# Editing a minibinder against a NuiA-like protein

The target is a sugar-non-specific nuclease inhibitor NuiA-like protein from Cyanobacteriota, possibly a single domain of it.

Target sequence: MELQPEHYELAIALSAIEGAMAGLWYPSESDALVSLVIYADPLPDTEALAHKLGAGEEHLEIRPAETFFRPVLNNPYWASEQGGHLAQKFANLRDVLETHLEDIHSIRVGVVNVTVYLLGRHSSGCFLGACTHVVET

Starting binder, 92 residues: RWRRRRRRRAERRLRRRREEAAERQKAHIITDDGEPFPVPGYLFTEFILYVLGEEGPASPSSPSSSSLESFSAAEFIRRFRKWLRERGLPPP

Structure prediction before any mutation:
């Protein structure tokens, strides 16, 4: 008999999300890897999360999740074999995140060297998702 | 002339850089009490699989001394830190 589902729901979500981002990189001037992030302690909302992530930085911005995906999903090059089918990989990542998380937002921290988070709330109360780095000149 | 060998060397260097970056992919664990710590992604994946029981027979995890039968992300991370210590790896 299997253990109770709630004991493993976070592990299942983390496994699915990590699998969806394995080896994935975000197109920008830096082409940085997409990495898993978990904020383990409870927070009331995305604004509190952003404030924690942006502590000590000059610029902090919360954006809709679609703004993270749009540059990849809406450029035909990334859907092509020459672009490595990156659009399909990001669409899968979006679908997996939406399956396991609620209130997904993009959080940007910094200027020029921007850390970009894509985080949503899991039913366990934590925030989790992805981060990457973008250079903006 | 020097074109074919040089091109192949450049292509191998680019492929190696991509492979190295993928192997260095990290998981970032953030808590209120400390600075974020990056962990090699494979270690966090191994722990996730351990919790799911996919690595073979696993002994049941003991609850904390004050057992509430609830699962939380903070407890998940405490169990990960304990799992690392048991393997002789430095705690975050």
């Amino acid at each position: 008999m299997e253990l109770q589902p709630e004991h493993y729901e976070l592990a299942i979500a983390l496994s699915a999300i990590e699998g969806a981002m394995a080896g994935l990189w975000y197109p920008s001037e830096s082409d940085a890897l997409v990495s898993l992030v978990i904020y383990a302690d409870p927070l009331p909302d995305t604004e509190a999360l952003a404030h924690k992530l942006g502590a000590g930085e000059e610029h902090l911005e919360i954006r809709p999740a679609e703004t993270f995906f749009r540059p990849v999903l809406n450029n035909p090059y990334w859907a092509s074999e020459q672009g490595g089918h990156l659009a399909q990989k990001f669409a899968n990542l979006r679908d997996v995140l939406e399956t396991h998380l609620e209130d997904i937002h993009s959080i940007r921290v910094g200027v020029v060297n921007v850390t970009v988070y894509l985080l949503g709330r899991h039913s366990s109360g934590c925030f989790l998702g992805a981060c990457t780095h973008v250079v903006e000149t | 002339r020097w074109r074919r060998r040089r091109r192949r060397r450049a292509e191998r260097r680019l492929r190696r850089r991509r492979e190295e970056a993928a192997e260095r992919q990290k998981a970032h664990i953030i808590t209120d009490d400390g600075e974020p710590f990056p962990v090699p992604g494979y270690l966090f994946t191994e722990f996730i699989l351990y919790v799911l029981g996919e690595e073979g027979p696993a002994s049941p995890s003991s609850p904390s001394s004050s057992s509430l039968e609830s699962f939380s992300a903070a407890e998940f991370i405490r169990r990960f830190r304990k799992w690392l210590r048991e393997r002789g790896l430095p705690p975050p």

The site combines a target helix carrying Y8, A11, L14 and E18 with a target strand running from S35 to Y39. The binder pairs its own strand with the latter and sets its second helix against the former. All structures and binding effects here are model predictions, and experiments could differ.

Each trial edits the best binder so far, called the template.

## Trial 1: Q25F

Calculations indicate that Q25F disfavors complex formation. Binder loop residue Q25 hydrogen-bonds to the backbone of target M21, G23 and V34. Phenylalanine cannot make those bonds, which may explain why the variant has no reliable placement.

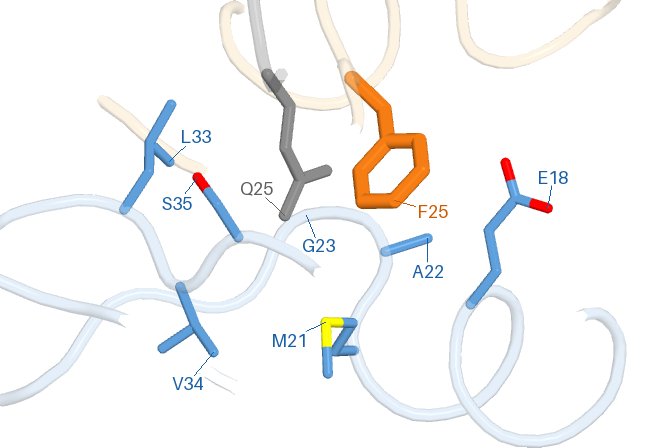
Q25F near target M21, G23 and V34, with the old side chain gray, the new orange and target residues blue. Each close-up shows one of several predicted models, with close polar atoms joined by dashes; the text counts only contacts that most of the models share.

## Trial 2: K26S/E69T

The predicted binding verdict on K26S/E69T is that it worsens. Binder strand residue K26 only grazes target S35 and L36, and loop residue E69 has no stable partner. The variant's position is uncertain, and these sparse contacts implicate neither edit specifically.

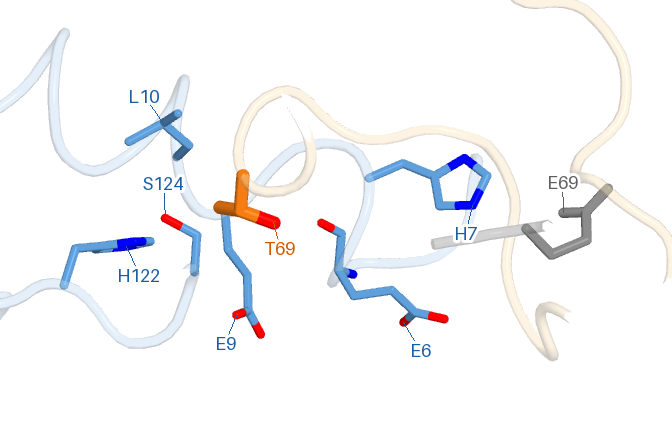
E69T, overlaid on the template's pose, near target E6, H7 and L10.

## Trial 3: D32S

The binder carrying D32S is predicted to roughly match the template. Binder loop residue D32 hydrogen-bonds to target Y39 but sits near the like charge of target D41. Serine removes that repulsion and adds a bond to D41 while losing Y39, plausibly an even trade. The template stays.

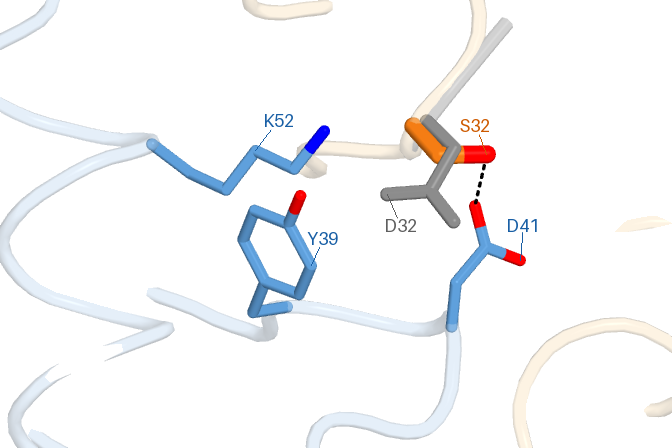
D32S beside target Y39, D41 and K52.

## Trial 4: E69F

Calculations suggest that E69F works against binding, and the variant does not dock convincingly. Binder E69 has no lasting target contact, so the interface offers no explanation.

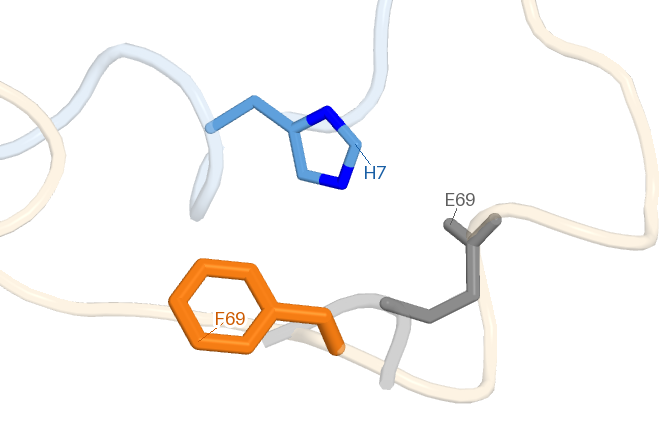
E69F, overlaid on the template's pose, near target H7.

## Trial 5: I29L

With I29L, predicted binding worsens. Binder strand residue I29 rests against target I38, while the leucine variant cannot be placed reliably. Isoleucine's branching near the backbone suits strands, so the loss may reflect shape despite the similar hydrophobicity.

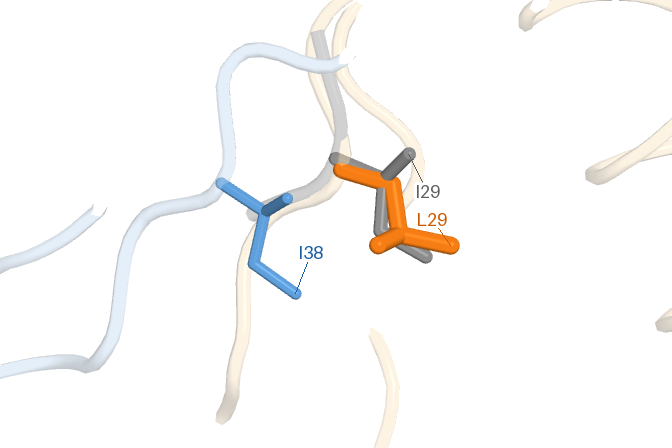
I29L beside target I38.

## Trial 6: T45R

The binder carrying T45R outperforms the template in predicted binding. On the binder's second helix, T45 hydrogen-bonds to target E18. Arginine lies along that glutamate and forms a salt bridge, and the charge pairing probably explains the gain. T45R joins the template.

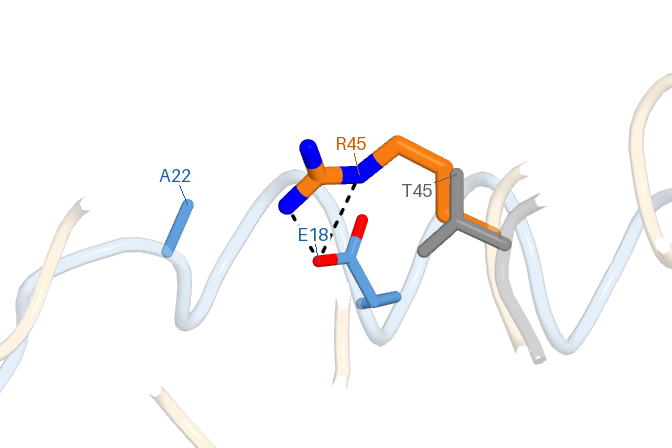
T45R beside target E18 and A22.

## Trial 7: L52F

Calculations indicate that L52F strongly disfavors the complex. Binder L52, on the second helix, nestles against target Y8, A11 and I12. With phenylalanine no dependable arrangement emerges, perhaps because the rigid ring fits this patch poorly.

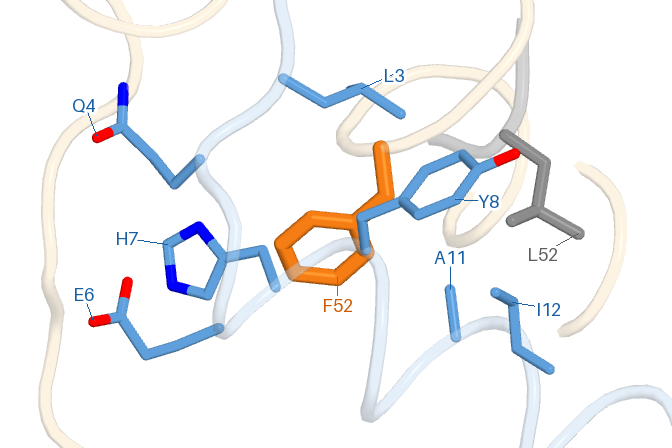
L52F, overlaid on the template's pose, near target Y8, A11 and I12.

## Trial 8: L14I

Predicted binding holds steady with L14I. Binder L14, on the first helix, touches target W25, whereas isoleucine keeps no consistent contact. That interaction appears dispensable, and the template stays.

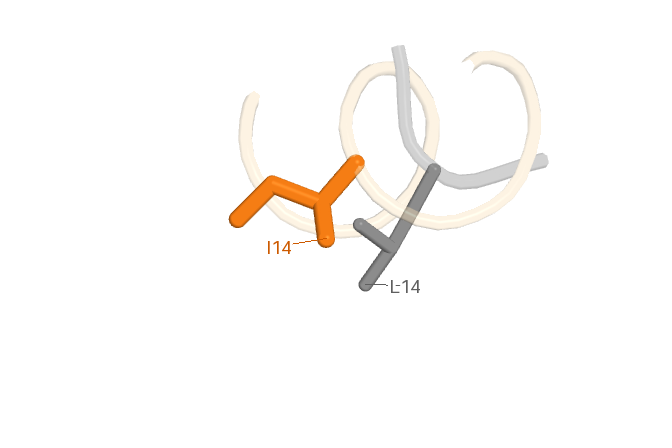
L14I, with the old binder overlaid on the new pose and no target residue close enough to draw.

## Trial 9: A27V/L52F

The binder carrying A27V/L52F is predicted to underperform the template. In the binder strand, valine extends A27's contact with target L36 to I38, and F52 keeps leucine's three partners. However, the binder shifts, and its I29, V51 and F71 lose target I38, A11 and E6, respectively. The setback is smaller than with L52F alone, so valine may partly compensate.

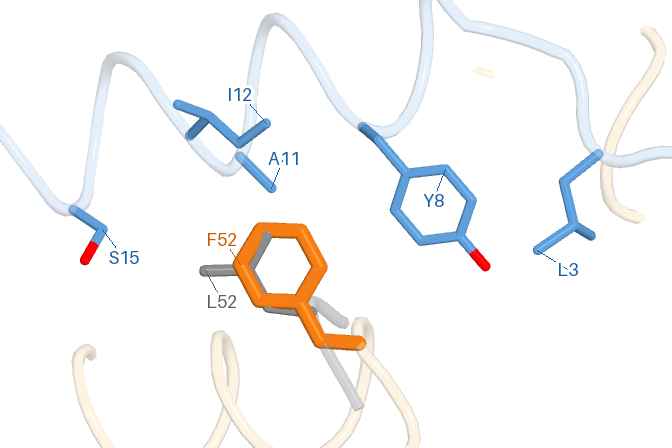
L52F beside target Y8, A11 and I12.

## Trial 10: R17K/Q25I

Calculations put R17K/Q25I at a large binding disadvantage, with no trustworthy docking. Binder R17, on the first helix, only brushes target D31, while isoleucine cannot reproduce Q25's bonds to the target backbone. Q25F makes that loss the likelier cause, although R17K is not tested alone.

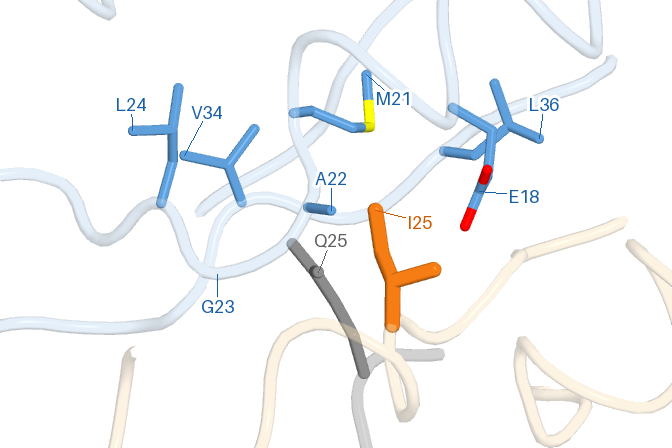
Q25I near target M21, G23 and V34.

## Trial 11: A22R

Predicted binding improves greatly with A22R. Binder A22, on the first helix, scarcely reaches target G23. Arginine leans against target A22 and gives target E18 a second salt bridge, the likely source of the gain. Binder R7 and R17 also meet target E81 and W25, respectively, although binder E11 nears E81's like charge. A22R is carried forward.

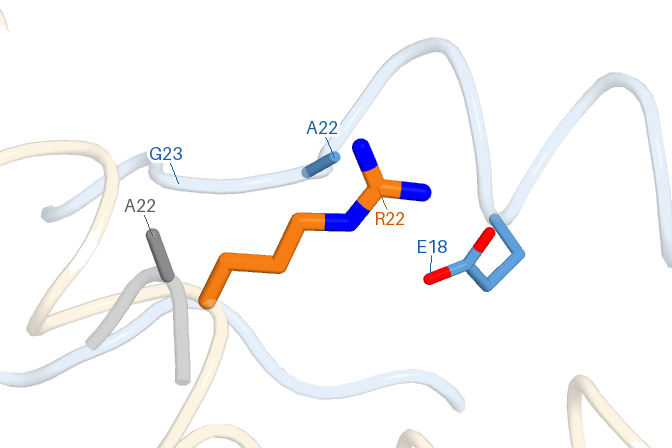
A22R beside target E18, A22 and G23.

## Trial 12: H28I/A74R

The binder carrying H28I/A74R is predicted to outperform the template. Binder position 28 keeps its backbone bonds to target L36 and I38, while the strand-friendly isoleucine trades target C131 for S35. On the fourth helix, R74 retains alanine's backbone bond to target A40 and adds a salt bridge to target D41. Either edit could be responsible, and both enter the template.

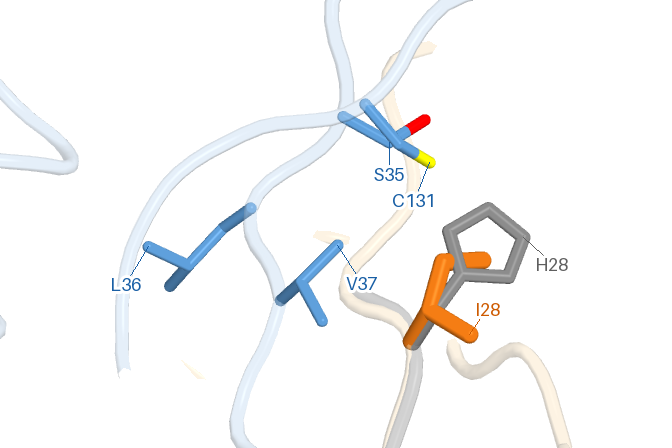
H28I beside target S35, L36, V37 and C131.

## Trial 13: L52F

On the updated template, calculations indicate that L52F disfavors binding. The ring still meets target Y8, A11 and I12, but binder I48 and V51 lose target A11, and binder I29 loses target I38. Despite contacts gained elsewhere, its bulk seems to unseat its neighbors.

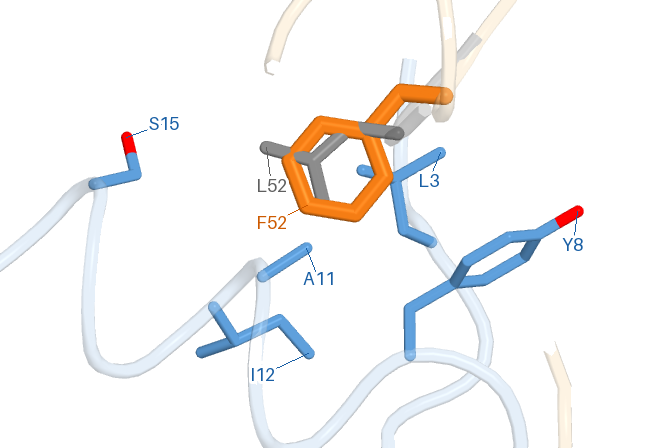
L52F beside target Y8, A11, I12 and S15.

## Trial 14: R18E/E69A

The predicted verdict on R18E/E69A is steady binding. On the binder's first helix, glutamate turns R18's repulsion with target K89 into a salt bridge, while A69 just skims target E6. Binder R7 and F71 lose target E81 and E6, respectively, possibly offsetting the new bridge. Neither edit is kept.

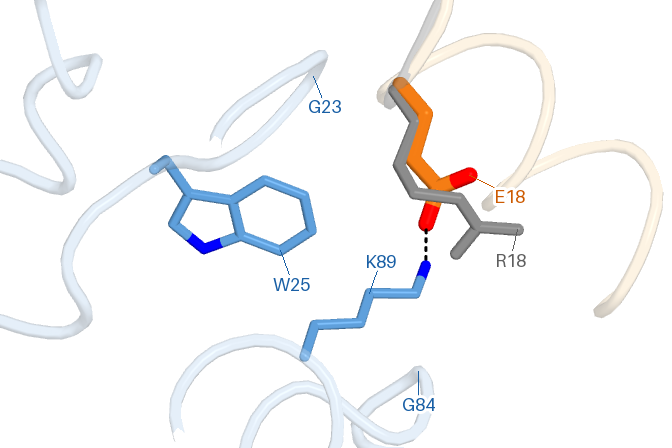
R18E near target W25, G84 and K89.

## Trial 15: A27P

The binder carrying A27P falls far behind the template in predicted binding. Binder A27 sits against target L36, which proline hardly reaches. The binder shifts and loses its R17 salt bridge to target D31. Proline's constrained backbone probably distorts the paired strand.

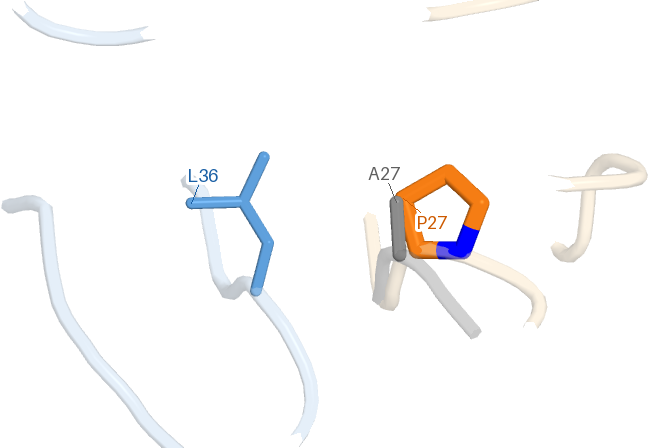
A27P beside target L36.

## Trial 16: I48L

Calculations find I48L roughly neutral for complex formation. On the binder's second helix, both side chains cover target A11, L14 and S15, suggesting that either aliphatic shape fits. The template keeps isoleucine.

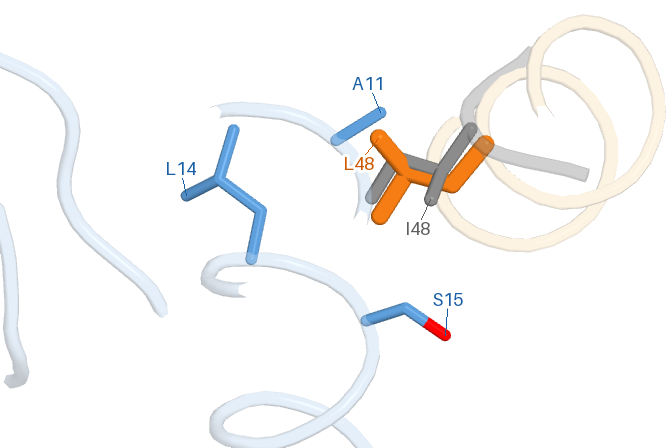
I48L beside target A11, L14 and S15.

## Trial 17: R18E/L68F

With R18E/L68F, predicted binding is about unchanged. Binder E18 again bridges to target K89. On the third helix, F68 reaches target Q4, where leucine has no regular partner. These additions bring no clear net benefit, and neither is retained.

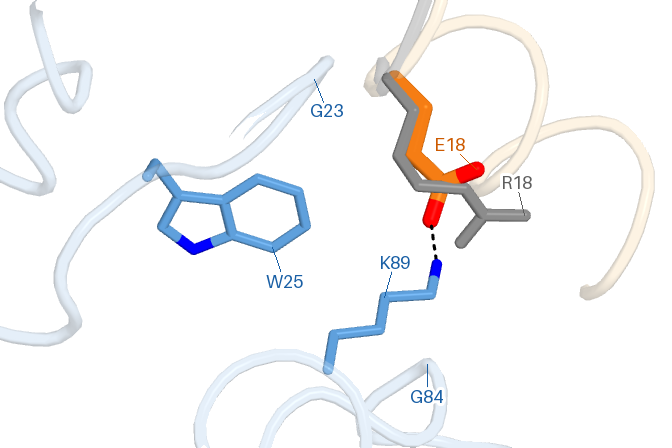
R18E near target G23, W25 and K89.

## Trial 18: L14I/R18E

The binder carrying L14I/R18E is predicted to bind about as well as the template. Binder I14 settles against target G84, replacing leucine's glancing contacts, and binder E18 pairs with target K89. Every R18E variant has been neutral, suggesting that this bridge adds little. The template stays.

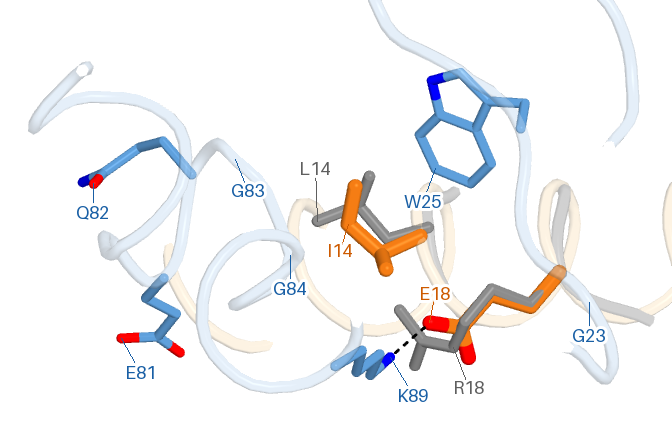
R18E and L14I near target W25, E81, G84 and K89.

## Trial 19: A73I

Calculations indicate that A73I disfavors the complex. On the binder's fourth helix, A73 tucks against target A40 and C126. Isoleucine also reaches target L10 and I38, but binder I29 and I77 lose I38, and binder R74 loses its backbone bond to A40. The larger side chain probably crowds a snug junction.

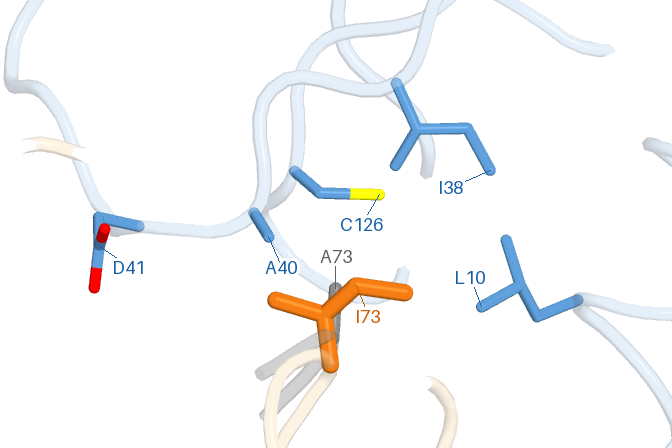
A73I beside target L10, I38, A40 and C126.

## The resulting design

The best design carries A22R/H28I/T45R/A74R. It is predicted to bind far better than the start, and its interface is modelled with confidence.

Final sequence: RWRRRRRRRAERRLRRRREEARERQKAIIITDDGEPFPVPGYLFREFILYVLGEEGPASPSSPSSSSLESFSAREFIRRFRKWLRERGLPPP

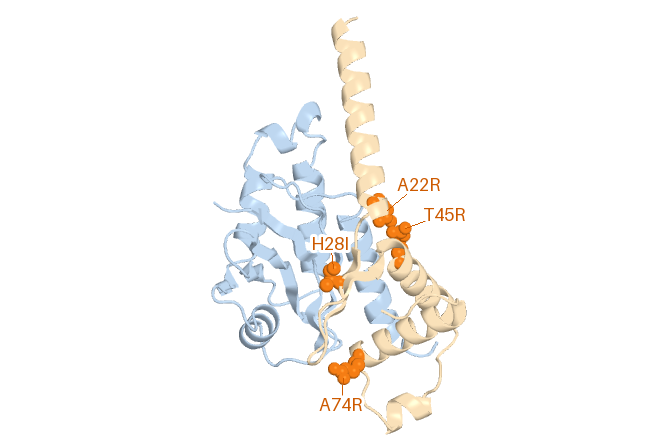
The whole final complex, with the target pale blue, the binder pale orange and side chains that differ from the start as orange spheres.

## What this target wants

The predictions favor a binder strand whose positions 28 and 30 pair with the backbone of target L36, I38 and A40. Isoleucine suits binder position 29, and glutamine at 25 supplies hydrogen bonds to the neighboring target backbone.

They also favor positive charge around target E18, through arginines at binder positions 22 and 45. Arginine at 74, facing target D41, appears favorable in combination with I28.

The hydrophobic face of the target helix is covered by binder F44, I48, L52 and F76. Here fit seems to matter more than size: isoleucine or leucine serves at 48, leucine is preferred at 52, and nearby 73 does better with alanine.

The predictions argue against hydrophobic replacements at binder position 25, proline at 27, leucine at 29, phenylalanine at 52 or 69, and isoleucine at 73. Relieving like-charge contacts at binder positions 18 and 32 brings no clear predicted gain in the variants tried.